The target is primosome assembly protein PriA from Enterobacteriaceae.

Target sequence: MPVAHVALPVPLPRTFDYLLPEGMTVKAGCRVRVPFGKQQERIGVVVSVSDVSELPLNELKAVVEVLDVEPVFTHSVWRLLLWAADYYHHPIGDVLFHALPIFTAPGAACGERADVVLVCH

Starting nanobody, numbered sequentially along the chain: EVKLVESGGGLVQPGGSLRLSCAASGSSFRLVIMGWYRQTPGKQRDLVADITIDGDTRYGDSVKGRFTISRDNTKNTVYLQMNSLKPEDTAVYYCYGDLGNTPDYWGQGTQVTVSS

Predicted starting complex, target first:
């Protein structure tokens, strides 16, 4: 069963692994809705997809919903953000989520968010 | 495999205080949420308090103002300071936590008894 490695807006320098339910596919750079903690859902960004996790697969929760058809950053911005998070040892979710209002790729979904101002062109 | 170990339970007089500790081991990942539920015989587990990695807290209504939850993220440990204890606080106290993307992990429980 595929595993999505998801960046979340939390102060931890790691991704969070989720199972991809049967028939669900997602590209790196796309947003997903995932369960997080007790009775909460969060929006995250998929960093990668693989068949493995450091946790037992039977302990992983699953992705609830894929929100984007295409990545929300351009390929060059994506690589820069991943490099910066690694180089500066900064939480990957902080890096990606602070970048969303500035570097959204052309054609990415636009939407209203209580805590984020999106720039649509 | 995350393992949670509680300590600090025991017998105390009404109006007394106890401090519970719970240490997590068996994972290289820090727990996103840690906290405490309690259970009396024949009842469901009730939230006492929990705390996120960010420091956000929740308290059950019956313990607000009397109990204080805190955590040490470097030790993956959560603490519950219980003040002004009442006989109604008598229960088995269970530590719990999760990594955010997993079901809850639970400790074995520690008995707290408030009695004259």
């Amino acid at each position: 069963m595929p595993v999505a490695h998801v960046a979340l807006p939390v102060p931890l320098p790691r991704t969070f692994d989720y199972l991809l339910p049967e028939g669900m596919t997602v590209k790196a750079g796309c947003r997903v809705r995932v369960p997080f903690g007790k009775q909460q859902e969060r929006i995250g960004v998929v960093v990668s997809v693989s068949d493995v996790s450091e946790l037992p697969l039977n302990e992983l929760k699953a992705v609830v919903e894929v929100l984007d058809v295409e990545p929300v950053f351009t390929h060059s911005v994506w690589r820069l953000l991943l490099w910066a998070a690694d180089y500066y040892h900064h939480p990957i979710g902080d890096v990606l989520f602070h970048a969303l209002p500035i570097f959204t790729a052309p054609g990415a979904a636009c939407g209203e968010r209580a805590d984020v101002v999106l720039v649509c062109h | 495999e995350v393992k949670l170990v509680e300590s600090g339970g025991g017998l105390v007089q009404p109006g007394g205080s106890l401090r519970l500790s719970c240490a997590a081991s068996g994972s290289s990942f820090r727990l996103v949420i840690m906290g405490w539920y309690r259970q009396t015989p024949g009842k469901q587990r009730d939230l006492v308090a929990d705390i996120t990695i960010d420091g956000d807290t929740r308290y059950g209504d019956s313990v607000k103002g009397r109990f204080t939850i805190s955590r040490d993220n470097t030790k993956n440990t959560v603490y519950l300071q219980m003040n002004s204890l009442k006989p109604e606080d008598t229960a088995v106290y269970y530590c719990y936590g999760d990594l955010g993307n997993t079901p809850d992990y639970w400790g074995q429980g520690t008995q707290v008894t408030v009695s004259s």

All structures and effects on binding described here were computed by a prediction model, and none was measured in the laboratory.

The first design carried D98N in the binder's CDR3 and was predicted to bind better than the starting nanobody. D98 had only grazed the target's G37 and K38, whereas N98 packed against G37 and hydrogen-bonded to its backbone. An amide can donate a hydrogen bond to a backbone carbonyl, which a charged carboxylate cannot, and this may explain the gain. The design became the reference for the next comparison.

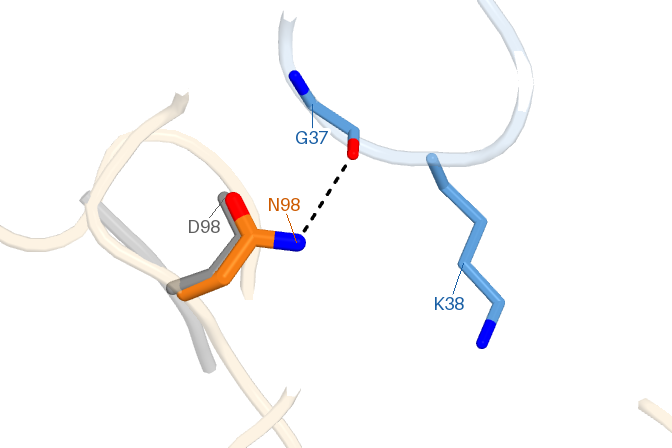
D98N beside the target's G37 and K38, with the old side chain in gray, the new one in orange and target residues in blue. Only one of the repeated predictions is pictured each time, with dashes for its possible hydrogen bonds; only those that persist from model to model count as bonds in the text.

With G100A, also in CDR3, the design ranked about level with the reference. Alanine preserved the glycine's backbone hydrogen bond to the target's G37 and added packing against F16 and F36. The binder's I33 and T52 also reached target F36, and I53 reached target V10, but Y105 lost its hydrogen bond to target E59. Gains and loss may have offset each other, and the mutation was not kept.

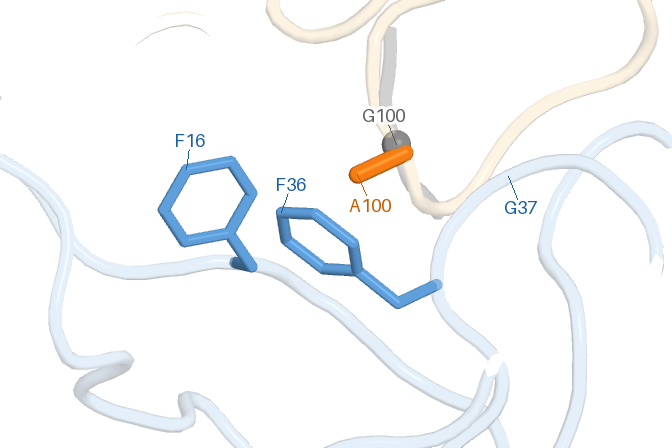
G100A with the target's F16, F36 and G37.

Combining D54S in CDR2 with N98Y in CDR3 made the modelled interaction far weaker. In the reference, D54 lay against the target's P11 and N98 bonded to the backbone of G37. The variant could not be placed on the target with confidence, so its contacts are unknown. Tyrosine may have been too bulky beside G37, but the two mutations could not be judged separately.

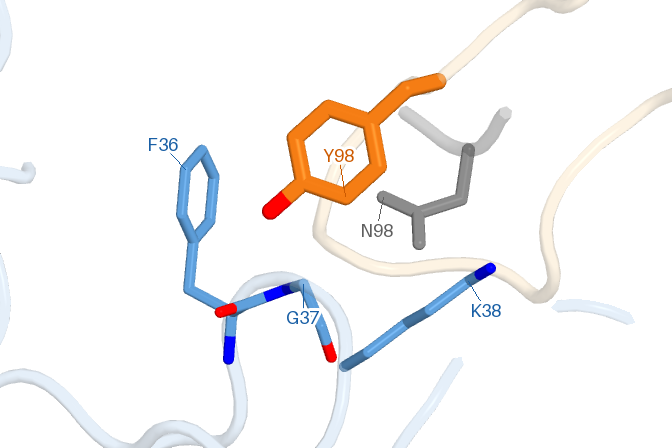
N98Y with the target's F36, G37 and K38.

T52I, in CDR2, came out behind in the prediction. T52 had no consistent contact, while isoleucine packed against the target's F36, as did the binder's I33. The binder's R58 gained a hydrogen bond to the backbone of target K38 and P103 settled against target E59, although Y105 lost its bond to E59. These mostly added contacts do not readily explain the decline.

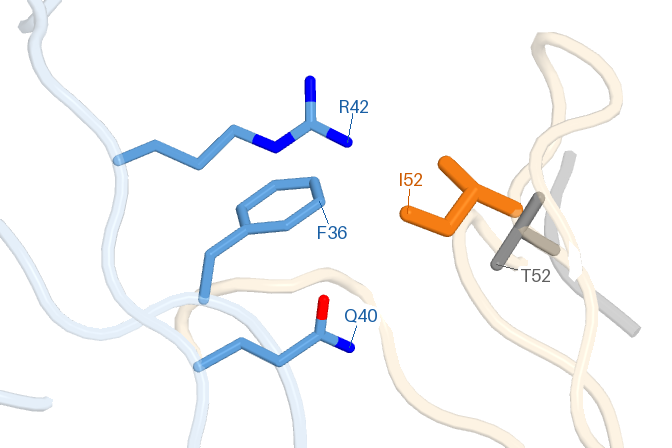
T52I with the target's F36, Q40 and R42.

The pair D54G in CDR2 and P103A in CDR3 was predicted to improve binding. G54 gave up the aspartate's contact with the target's P11. At position 103, proline had only brushed the target's E59 and K61, whereas alanine formed a backbone-to-backbone hydrogen bond with E59. Unlike proline, alanine has a backbone NH to donate, a plausible source of the gain, although this design did not isolate it. The binder's T102 and Y105 also packed against E59, while F29, V32 and I53 lost contact with the target's E54, F16 and P11, respectively. Both mutations joined D98N in the reference.

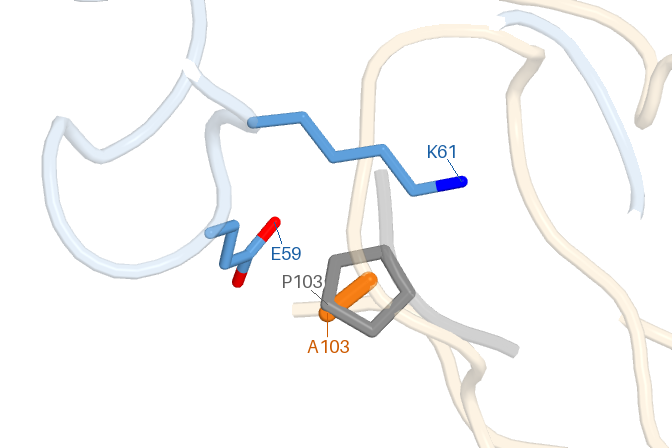
P103A with the target's E59 and K61.

L99P and D104S, made together in CDR3, ranked far lower. L99 had packed against the target's L55 and hydrogen-bonded through its backbone to R14, and D104 had formed a salt bridge with target K38. No reliable complex emerged for the variant. Proline restricts the backbone and serine removes the charge, so either could have been responsible.

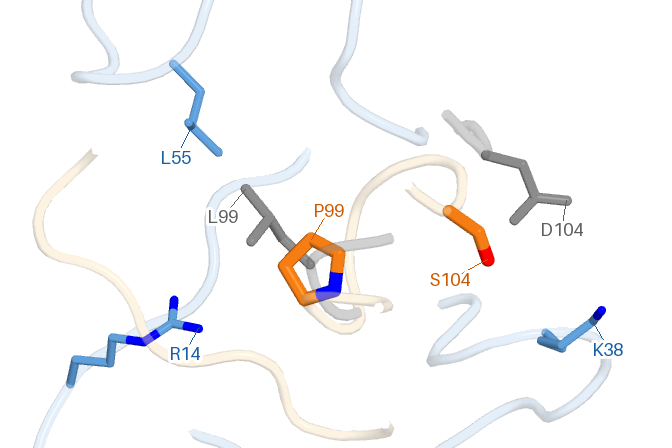
L99P and D104S with the target's R14, K38 and L55.

G100A was then made on the updated reference, and the design ranked higher. Alanine again retained the backbone bond to the target's G37 and set its methyl group against F16 and F36. The binder's V32 regained target F16, I33 met target F36, and D50 hydrogen-bonded to target Q40. Lost were the hydrogen bonds from N98 to target G37 and from L99 to target R14, along with the packing of T102 on target E59. The methyl probably filled a small hydrophobic space, with a benefit that depended on the mutations made at 54 and 103 since its earlier test. A100 was carried forward.

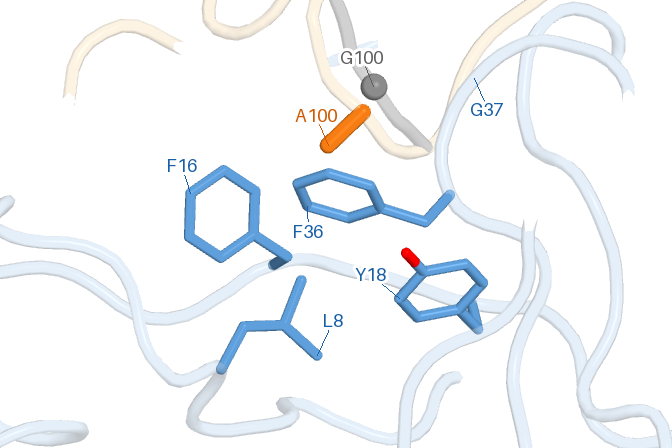
G100A with the target's L8, F16, Y18, F36 and G37.

The modelled interaction got weaker with G54K in CDR2. Glycine had scarcely reached the target's P11, whereas lysine packed against it, and the binder's D104 recovered a salt bridge to target K38. The contacts therefore do not account for the result. One possibility is that this loop benefits more from glycine's backbone freedom than from a side chain touching P11.

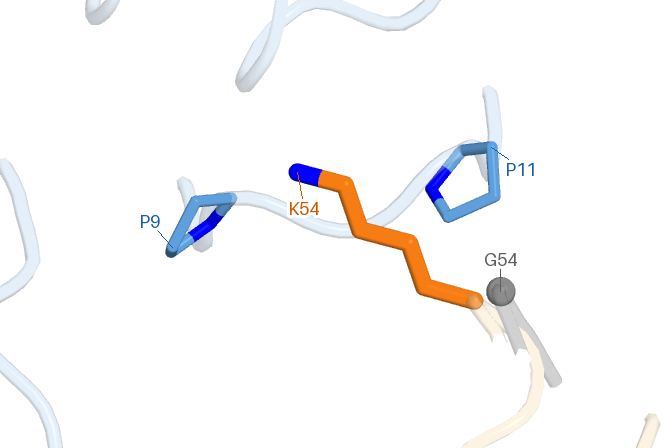
G54K with the target's P9 and P11.

A design with A100W and T102W in CDR3 was predicted to bind much worse. A100 had fitted against the target's F16 and F36, while T102 lay at the fringe of L55, E59 and K61. The model found no convincing arrangement for the new complex. A space that suits a methyl group may well exclude an indole ring, though the tryptophan at 102 could also have contributed.

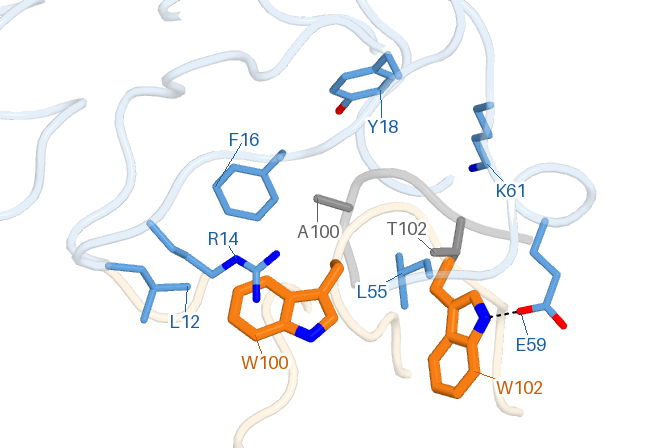
A100W and T102W with the target's L12, R14, F16, Y18, L55, E59 and K61.

V32Y in CDR1, together with D50L in CDR2, fell far behind in the prediction. V32 had rested against the target's F16 and F36, and D50 had hydrogen-bonded to Q40. Here too, the variant's position on the target was uncertain. Tyrosine may have crowded the phenylalanines, and a leucine side chain cannot form a hydrogen bond, but neither mutation was tested alone.

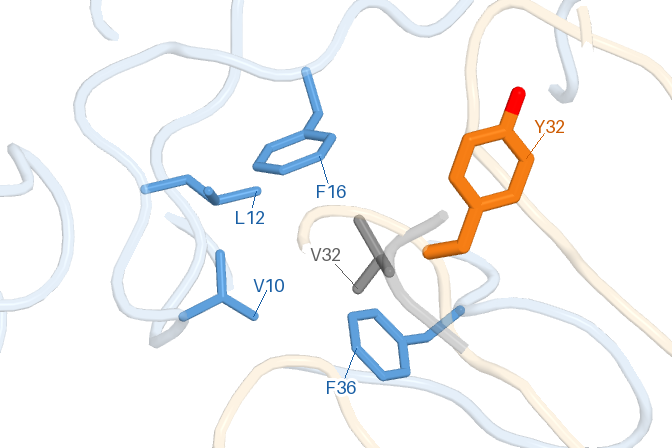
V32Y, with the variant laid onto the reference's pose, beside the target's V10, L12, F16 and F36.

On its own, D104A in CDR3 was predicted to impair binding severely. D104 had lain against the target's K38, whereas alanine made no lasting contact, and the binder's F29 also lost target R14. Although the reference showed no salt bridge here, a negative charge near the lysine probably still mattered. That would also fit the earlier result for the design containing D104S.

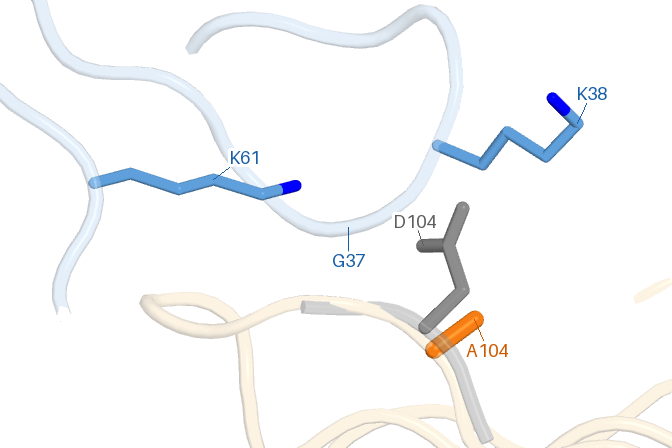
D104A with the target's G37, K38 and K61.

Placing two glycines in CDR3, through N98G and A100G, gave a design that ranked much lower. Position 98 no longer touched the target's G37, and position 100 kept its backbone bond to G37 but lost F16 and F36. The binder's F29 came away from target R14 and L55, and D50 lost its bond to target Q40. Reduced packing and a more flexible loop are both plausible causes, and the share of each mutation is unknown.

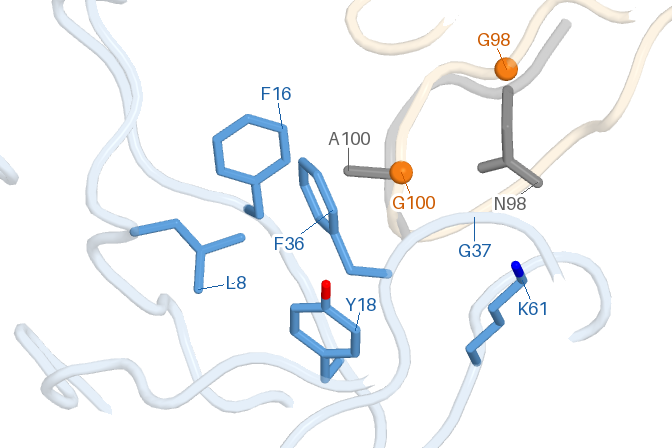
N98G and A100G with the target's L8, F16, Y18, F36, G37 and K61.

Restoring the CDR3 proline with A103P weakened the modelled interaction. In this reference, A103 made only glancing contact with the target's E59 and K61. Proline packed against E59, and the binder's D104 formed a salt bridge with target K38, but F29, D50 and T52 lost their contacts with the target's R14, Q40 and F36, respectively. Since A103 no longer showed its backbone bond to E59, alanine's advantage may lie in how it lets the loop, and with it the whole binder, settle.

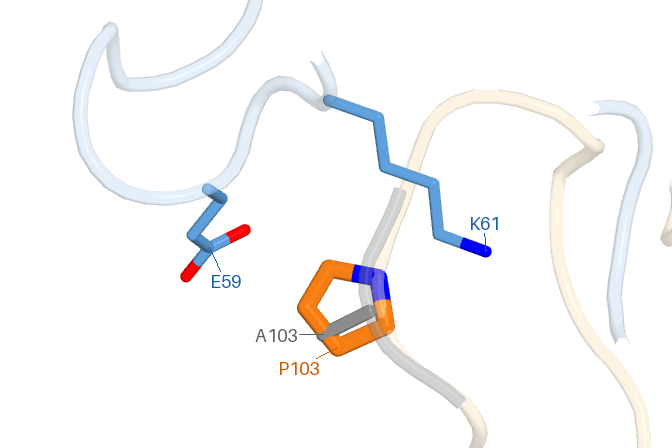
A103P with the target's E59 and K61.

The single CDR3 mutation N98H was predicted to bind far worse. N98 had packed against the target's G37, and the histidine variant yielded no trustworthy placement. Histidine can also donate hydrogen bonds, so size or shape is the likelier problem. Together with the aspartate, tyrosine and glycine designs, this suggests a site suited to a compact, neutral, polar side chain.

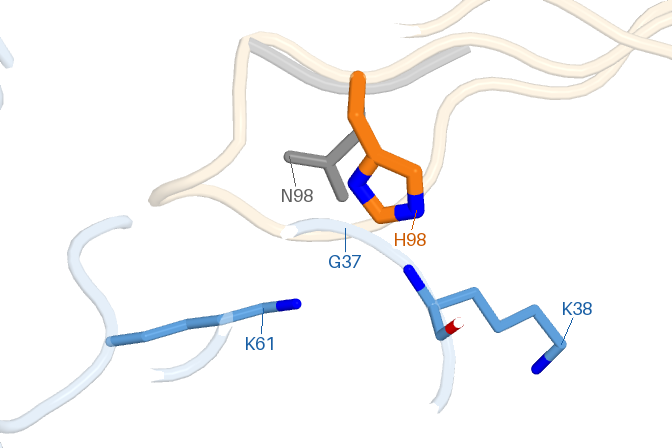
N98H with the target's G37, K38 and K61.

Reversing a CDR2 charge with R58E put the design far behind in the prediction. R58 had hydrogen-bonded to the backbone of the target's K38 and Q39 and packed against Q40. Glutamate instead formed a salt bridge with K38, as did the binder's D50, while T102 and Y105 engaged target E59. Meanwhile, the binder's I33, Y37 and D50 lost their contacts with the target's F36, K38 and Q40, respectively. The new salt bridges apparently could not replace arginine's hold on the backbone of this target loop.

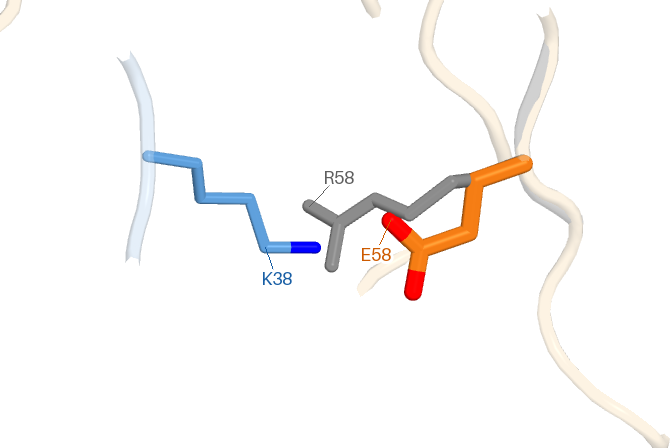
R58E beside the target's K38, with the old binder laid onto the new pose.

T52I in CDR2, paired with A100G in CDR3, made the modelled interaction much weaker. T52 already touched the target's F36 in this reference, so isoleucine added no new partner. G100 retained the backbone bond to target G37 but lost F16 and F36. The binder's V32 shifted from target F16 to L12, F29 lost target R14, and D50 lost target Q40, although D104 gained a salt bridge to target K38. Earlier single mutations had favored threonine at 52 and, in the later background, alanine at 100, so both changes may have contributed.

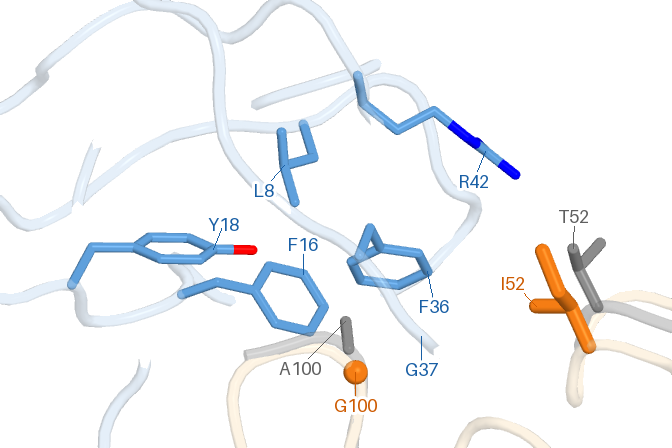
T52I and A100G with the target's L8, F16, Y18, F36, G37 and R42.

The best design overall carried D54G, D98N, A100 in place of G100, and P103A. It was predicted to bind far better than the starting nanobody, with moderate confidence in its modelled interface.

Final sequence: EVKLVESGGGLVQPGGSLRLSCAASGSSFRLVIMGWYRQTPGKQRDLVADITIGGDTRYGDSVKGRFTISRDNTKNTVYLQMNSLKPEDTAVYYCYGNLANTADYWGQGTQVTVSS

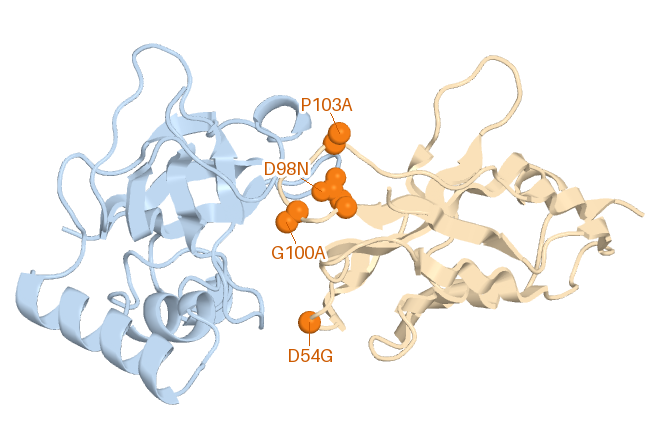
The whole final complex, with the target in pale blue, the binder in pale orange and side chains that differ from the start as orange spheres.

For this target, the predictions favor small hydrophobic side chains against its F16 and F36, supplied by the binder's V32 and A100, with I33 and T52 also meeting F36. Along the target loop from G37 to Q40, they favor asparagine at binder position 98, arginine at 58 to bond with the backbone, and aspartate at 104 near K38. The binder's D50 bonded to Q40, while Y37, Y96 and W106 packed against K38. Alanine was preferred to proline at binder position 103, and glycine to lysine at 54.

Other anchors were never mutated, so their ideal side chains remain unknown. The binder's N101 packed against the target's F16 and Y18 and bonded to the backbone of D17 and K61. Its F29 lay against target R14, E54 and L55, and its I53 against target P11 and L12.

The predictions argue against a ring at binder position 98, isoleucine at 52, glutamate at 58 and loss of the charge at 104. Less certainly, because the mutations came in pairs, they argue against large aromatics at 32, 100 or 102, leucine at 50 and proline at 99. An added contact, even a salt bridge to the target's K38, did not by itself make a design rank higher.